The target was the SAND domain of human deformed epidermal autoregulatory factor 1 homolog (DEAF1), a transcription factor. The site lay mainly on a short helix near the N-terminus of the domain and on the strands and loops beside it, and the binder was an antibody Fv. All structures and binding outcomes described here were predicted by computation, and none came from an assay.

Target sequence: NWDPSVYDSELPVRCRNISGTLYKNRLGSGGRGRCIKQGENWYSPTEFEAMAGRASSKDWKRSIRYAGRPLQCLIQDGILN

Starting Fv sequences: VH: QVQLQESGPGLVKPSETLSLTCTVSGFSVSGNPWHWVRQAPGKGLEWLGVIYKNGITFYNTPFTSRLTISVDTSKNQFSLKLSSVTAADTAVYYCARRYLHALDHWGQGTLVTVSS VL: EIVLTQSPDFQSVTPKEKVTITCRASQSVGYSLHWYQQKPDQSPKLLIKHADVLESGIPSRFSGSGSGTDFTLTINSLEAEDAATYYCQQYSLGKITFGQGTKLEIK

The two are predicted to dock like this:
């Protein structure tokens, strides 16, 4: 079950101690695109994961979370590409 | 620049309906969820409810039988109606925009007094 | 319903001192805990979002920390203009609640 804010075009996301804003329309297949804004800068999911100290993994779907749940869950439920 | 402004009568008689409108400028009312929050004199903030762009509403439990929040996209406004008011409903009423999980823009607030 | 309990209710403070305010949630809210400042006769102003992210335009002396149920707002070197009432707010399942408020006054 998902809360109503999950259907917004932008989502608050977090990886470890770093928070950012995910823009759904900038997220491409396989995590392409600099879709996460942190501060004044834009990052791809893997760049955001690396900034949070989880570099070199292709596991951003598990590392980056919305409301405590991995983004993989949102992708599986069709909320994200 | 997003701006919100509450409007409506400042005095409402007991048992009648309190009706307020929030006019949104600089941003589309269709773009975000919109909240009403009130504050009785000398008291803390009390959340009343929210309307989402798809028309779904969530109300704070004590208000579910008395509160209606609606949106008018043609006027870029959203509204609050609170029926059967008593003196306990005297408060400053704020409208606010929710972005992500926080209320990032607030109206100036309007005092509504419930008195005979 | 998630209840937020702030501590203290009231604090008299001296300029330049470090001030901490706590907010305890009755159940976990993750990082969805936000802080507001309200000066007399003014609307609340968002200070901190997502537990520890400073809102644009807010002085760096303000910071937030915590996750789950225990959260702290810190003012590192209090300024006279920081005298205000502070509220925490959580978001869960489409609804929000506020803490009861903490009033700071200057000695």
């Amino acid at each position: 079950n998902w809360d109503p804010s999950v259907y917004d075009s932008e989502l608050p996301v977090r990886c470890r101690n770093i928070s950012g804003t995910l823009y759904k329309n900038r997220l491409g297949s396989g995590g392409r695109g600099r879709c996460i804004k942190q501060g004044e800068n834009w990052y791809s999911p893997t760049e955001f994961e690396a900034m949070a100290g989880r570099a070199s993994s292709k596991d951003w779907k598990r590392s980056i979370r919305y409301a405590g749940r991995p983004l993989q869950c949102l992708i599986q439920d069709g909320i994200l590409n | 620049q997003v701006q919100l402004q509450e409007s409506g009568p400042g005095l409402v008689k007991p048992s009648e309906t309190l009706s307020l409108t929030c006019t949104v400028s600089g941003f589309s009312v269709s773009g975000n969820p919109w909240h009403w929050v009130r504050q009785a004199p000398g008291k803390g903030l009390e959340w009343l409810g929210v309307i989402y762009k798809n028309g779904i509403t969530f109300y704070n439990t004590p208000f579910t039988s008395r509160l209606t929040i609606s949106v008018d996209t043609s006027k870029n406004q959203f509204s609050l109606k609170l029926s059967s008011v008593t003196a306990a409903d005297t408060a400053v009423y704020y409208c606010a925009r929710r972005y992500l999980h926080a209320l990032d823009h607030w109206g100036q607030g309007t005092l509504v007094t419930v008195s005979s | 319903e998630i209840v937020l309990t702030q501590s203290p209710d009231f604090q008299s403070v001296t300029p330049k001192e470090k001030v901490t305010i706590t907010c305890r949630a009755s159940q976990s809210v993750g990082y969805s805990l936000h802080w507001y400042q309200q000066k007399p006769d003014q609307s609340p102003k968002l200070l901190i979002k997502h537990a520890d992210v400073l809102e644009s335009g807010i002085p760096s002396r303000f910071s937030g920390s915590g996750s789950g149920t225990d959260f702290t707002l810190t003012i590192n070197s209090l300024e006279a203009e920081d005298a205000a009432t502070y509220y925490c707010q959580q978001y869960s399942l489409g609804k929000i609640t506020f803490g009861q408020g903490t009033k700071l006054e200057i000695k």

Residues were numbered sequentially along each chain, not by an antibody scheme. In the starting model, CDR-H3 lay against the target strand around E10 and P12, CDR-H2 and CDR-L3 met target residues D3 to S5, and CDR-L1 and CDR-L2 engaged target R14. Each step made one mutation in the parent, the best design up to that point, and was compared with it.

Light Y31F, in CDR-L1, left predicted binding essentially unchanged. Phenylalanine rested against target R14 as tyrosine had, which suggested that the hydroxyl added little. A hydrogen bond from heavy H101 to target S5 disappeared at no evident cost. The starting design remained the parent.

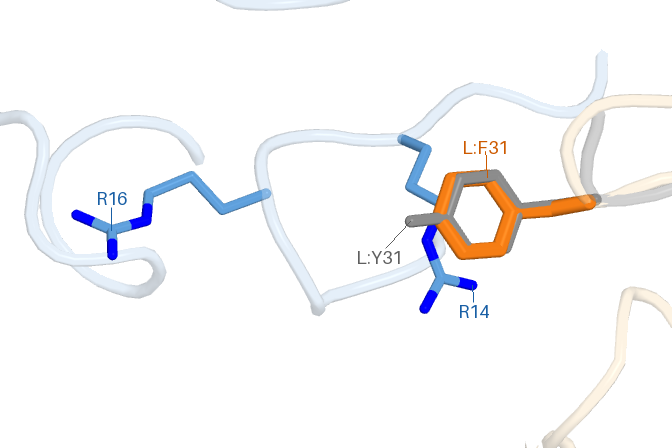
Light Y31F near target R14 and R16, with the old side chain in gray, the new one in orange and target residues in blue. In every panel, a dashed line is a polar contact in that particular model; the text counts only contacts that most of the models share.

With light Y31E at the same position, computed binding went down. Glutamate stayed against target R14 and added a salt bridge to it, so the contacts alone did not explain the decline. An aromatic ring may suit the flat guanidinium group better than a carboxylate, which must shed water to pair with it. Tyrosine was retained.

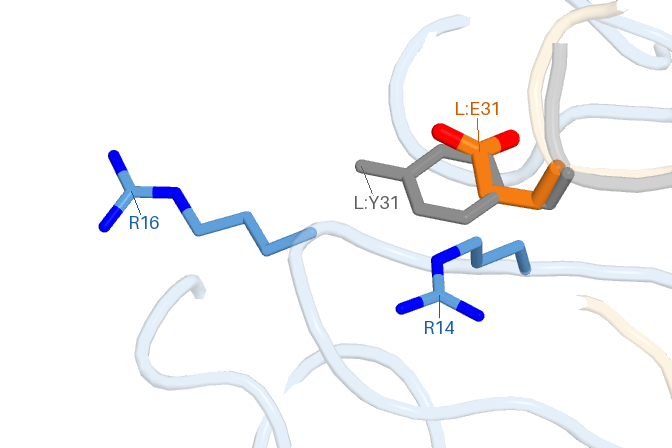
Light Y31E beside target R14 and R16.

Heavy F58T, in CDR-H2, probably reduced predicted binding and was not kept. The phenyl ring had covered target P4, whereas the short, polar threonine made no lasting contact with the target. Elsewhere, heavy Y99 gained a hydrogen bond to target Y23, and heavy H101 lost its bond to target S5. Any penalty plausibly came from uncovering the nonpolar proline ring.

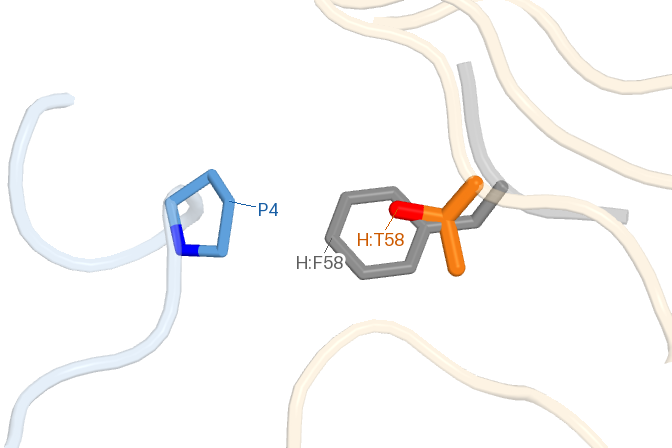
Heavy F58T with target P4.

Heavy K53Q, also in CDR-H2, made no appreciable difference to computed binding. Lysine had no stable contact with the target, while glutamine formed a hydrogen bond to target D8. Such a bond may do little more than replace bonds to water, and the mutation was set aside.

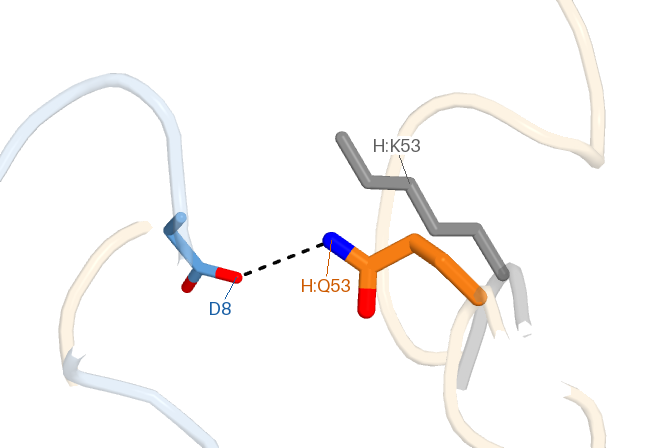
Heavy K53Q near target D8.

Predicted binding held level with heavy F58L, and the parent stayed the same. Leucine preserved the contact with target P4, although heavy H101 lost its hydrogen bond to target S5 and light H50 no longer lay against target P12. Taken with the threonine variant, this suggested that the position favored a hydrophobic side chain long enough to reach the proline, whether aromatic or not.

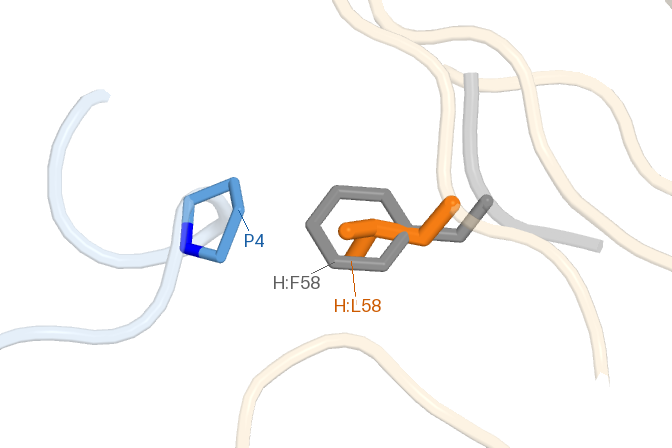
Heavy F58L with target P4.

Heavy Y99S, in CDR-H3, was predicted to impair binding severely and was discarded. Tyrosine had both lain along target E10 and hydrogen-bonded to it. The serine variant could not be placed reliably on the target, so its contacts could not be read. Serine keeps a hydroxyl but presumably lacked the reach and surface that the ring provided.

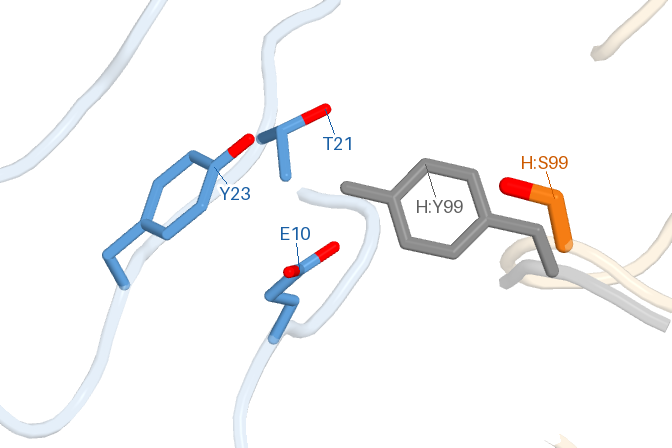
Heavy Y99S with target E10, T21 and Y23.

Light Y91R, in CDR-L3, sent computed binding sharply down and was also dropped. The tyrosine had fitted against target D3 and S5, with hydrogen bonds to both, including one to the S5 backbone. With arginine, the arrangement of the complex was uncertain. A positive charge might seem suited to the aspartate, but a flexible chain apparently could not replace a rigid ring that combined close packing with a well-placed hydroxyl.

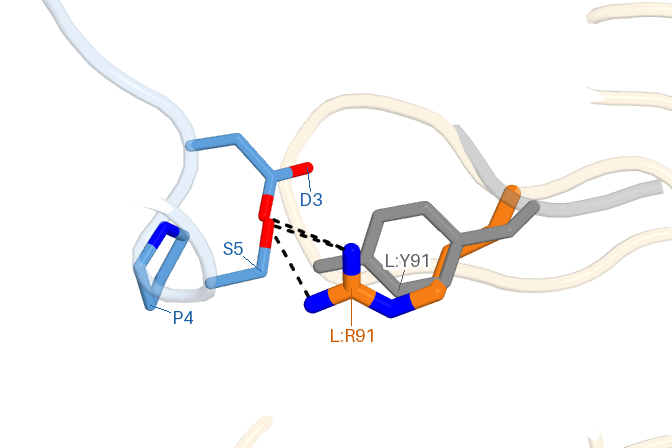
Light Y91R with target D3, P4 and S5.

Light G30Y, in CDR-L1, greatly improved predicted binding. Glycine, which has no side chain, had made no persistent contact, whereas tyrosine reached a target loop and settled against R65, A67 and G68. The gain probably came from newly buried surface, since small alanine and glycine residues let a ring approach closely and arginine offers a long flank to lie along. This variant became the parent.

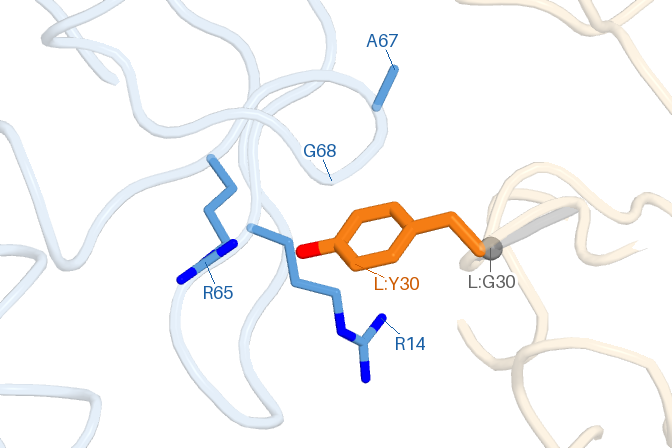
Light G30Y with target R14, R65, A67 and G68.

On that background, light L93Y in CDR-L3 left computed binding about where it was. Leucine had only grazed target D3 and P4, and tyrosine made fuller contact with D3. Laying a ring against a small, charged side chain apparently offered little, and the mutation was not carried forward.

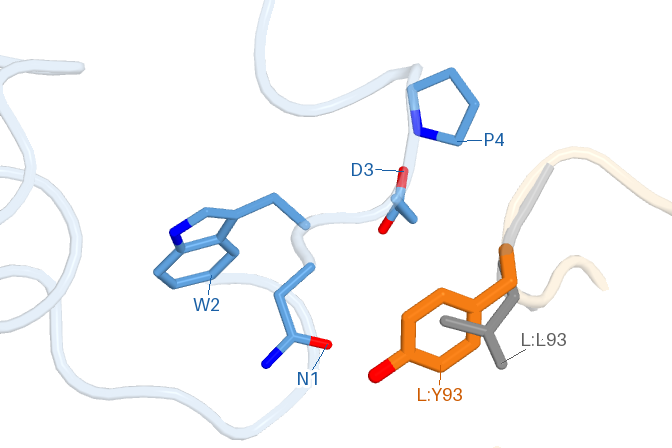
Light L93Y with target N1, W2, D3 and P4.

Predicted binding was greatly reduced by heavy L100E, in CDR-H3. Leucine had nestled among target E10, L11, P12 and T21. Glutamate kept only P12 and T21, adding a hydrogen bond to the latter. Its neighbors were disturbed too: heavy Y99 lost its hold on target E10, and heavy H101 its hydrogen bond to target Y66. New polar contacts, from heavy R98 to target D8, heavy Y99 to target Y23 and the light L93 backbone to target D3, did not compensate. A likely cause was the placement of a negative charge on a largely nonpolar patch next to target E10. Leucine was retained.

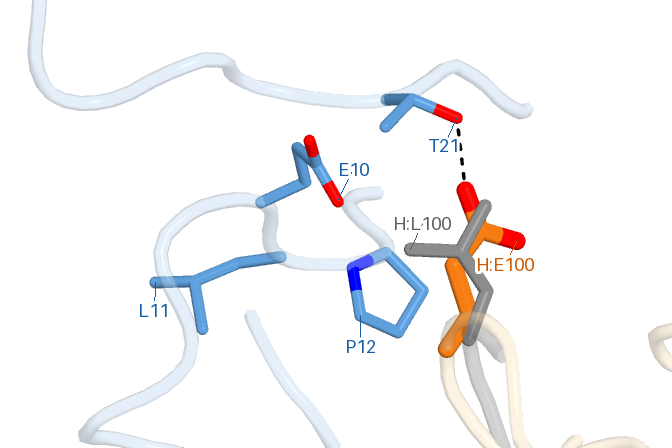
Heavy L100E with target E10, L11, P12 and T21.

Heavy Y99N lowered computed binding and was not adopted. Asparagine only brushed target E10, without the packing or hydrogen bond of tyrosine. Light Y30 also lost contact with target R65, while heavy R98 gained a salt bridge to target D8. Both small polar replacements at this position had thus fared worse, which pointed to a need for the size and reach of tyrosine.

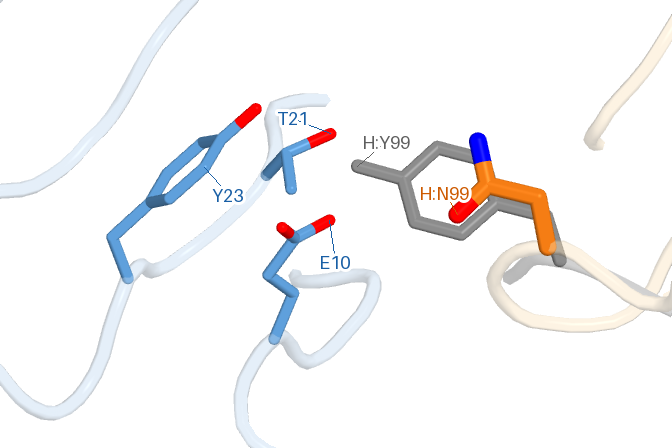
Heavy Y99N with target E10, T21 and Y23.

Computed binding went up slightly with light L93G, which was carried into the parent. Glycine, like leucine, made only marginal contact with target D3 and P4, and the differences lay elsewhere. Light Y30 gained contact with target R14, and heavy R98 formed a hydrogen bond to target S5 as heavy H101 lost its own. Glycine may have let the loops settle a little differently, although the tolerance of tyrosine here argued against simple crowding.

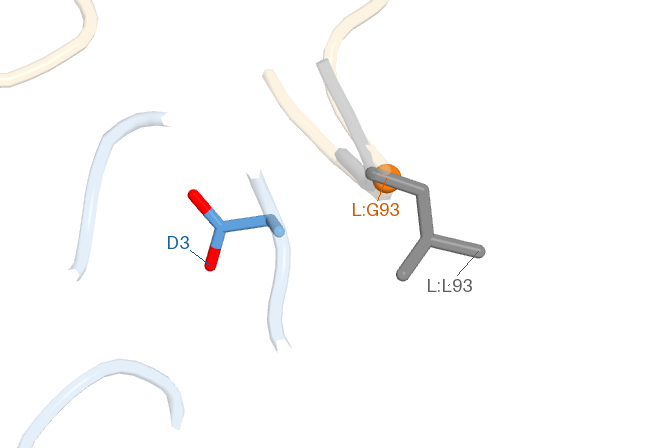
Light L93G near target D3.

Heavy R98F, in CDR-H3, was predicted to improve binding, and this variant became the parent. Arginine had paired with target D8 in the starting model, but by this step it only hydrogen-bonded to target S5. Phenylalanine instead lay against that serine, and light Y91 lost a hydrogen bond to it while keeping the one to its backbone. A neutral ring may have covered the target helix at a lower cost in desolvation than a charge without a steady salt bridge.

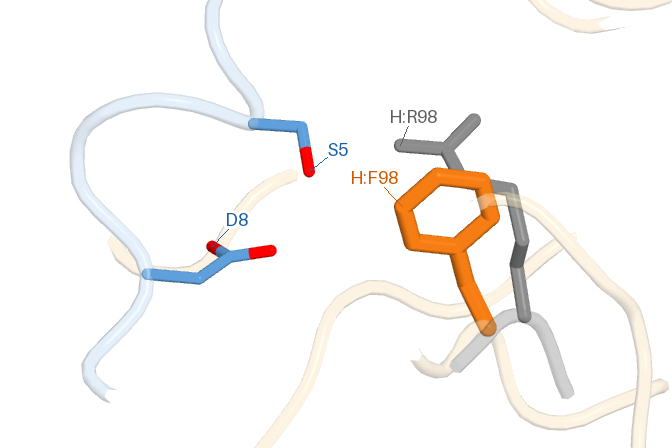
Heavy R98F with target S5 and D8.

Heavy L100M had no clear effect on predicted binding, so leucine stayed. Methionine maintained the contacts with target L11, P12 and T21, though not with E10. Its tolerance, in contrast to glutamate, supported the view that this patch mainly favored a nonpolar side chain of about this size.

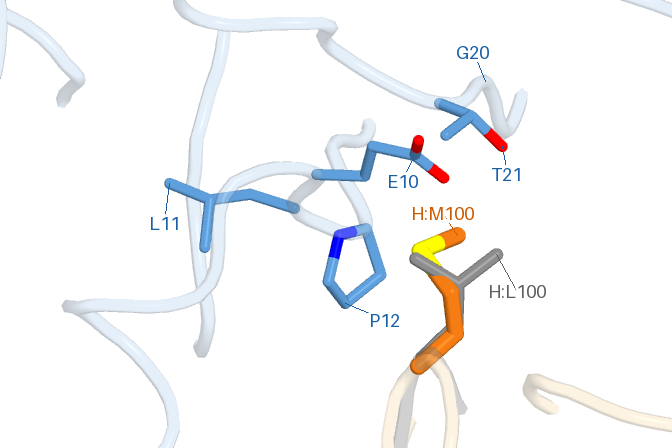
Heavy L100M with target E10, L11, P12, G20 and T21.

With heavy Y52L, in CDR-H2, predicted binding was likewise unchanged, and the parent was kept. Leucine took the place of tyrosine against target P4. As at heavy position 58, the proline appeared to accept either an aromatic or an aliphatic partner.

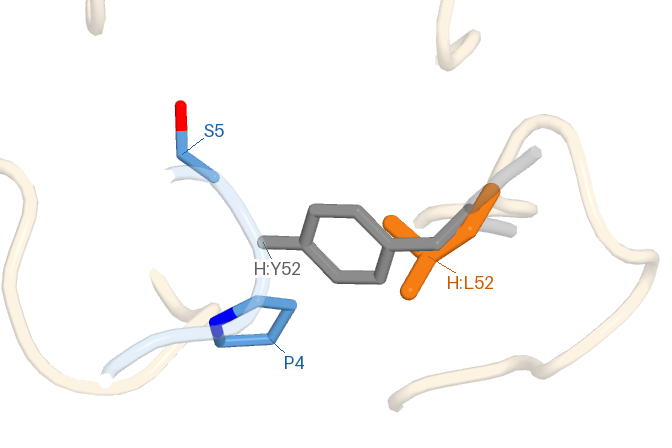
Heavy Y52L with target P4 and S5.

The best design of the series was light G30Y + light L93G + heavy R98F. Its computed binding was far above that of the starting Fv, and its interface was modelled with confidence.

Final Fv sequences: VH: QVQLQESGPGLVKPSETLSLTCTVSGFSVSGNPWHWVRQAPGKGLEWLGVIYKNGITFYNTPFTSRLTISVDTSKNQFSLKLSSVTAADTAVYYCARFYLHALDHWGQGTLVTVSS VL: EIVLTQSPDFQSVTPKEKVTITCRASQSVYYSLHWYQQKPDQSPKLLIKHADVLESGIPSRFSGSGSGTDFTLTINSLEAEDAATYYCQQYSGGKITFGQGTKLEIK

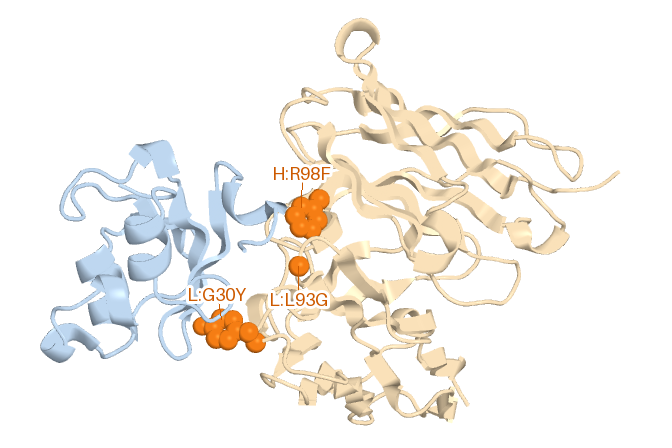
The whole final complex, with the target in pale blue, the Fv in pale orange and the side chains that differ from the start as orange spheres.

Overall, the predictions favored an interface carried by aromatic and nonpolar side chains. Its core comprised tyrosine at heavy 99 against target E10, leucine or methionine at heavy 100 over target L11, P12 and T21, and tyrosine at light 91 against target D3 and S5. Tyrosine at light 30, reaching target R65, A67 and G68, gave the largest predicted gain. Phenylalanine at heavy 98 over target S5 added a clear one, and glycine at light 93 a slight one. Target P4 accepted an aromatic residue or leucine at heavy 52 or 58, and target R14 was best matched by an aromatic ring at light 31. Heavy H101, light H50 and light D52 also contacted the target but were not varied.

The predictions disfavored charged replacements at heavy 100, light 91 and light 31, and small polar ones at heavy 99 and probably heavy 58. An added hydrogen bond or salt bridge was not by itself a sign of better computed binding.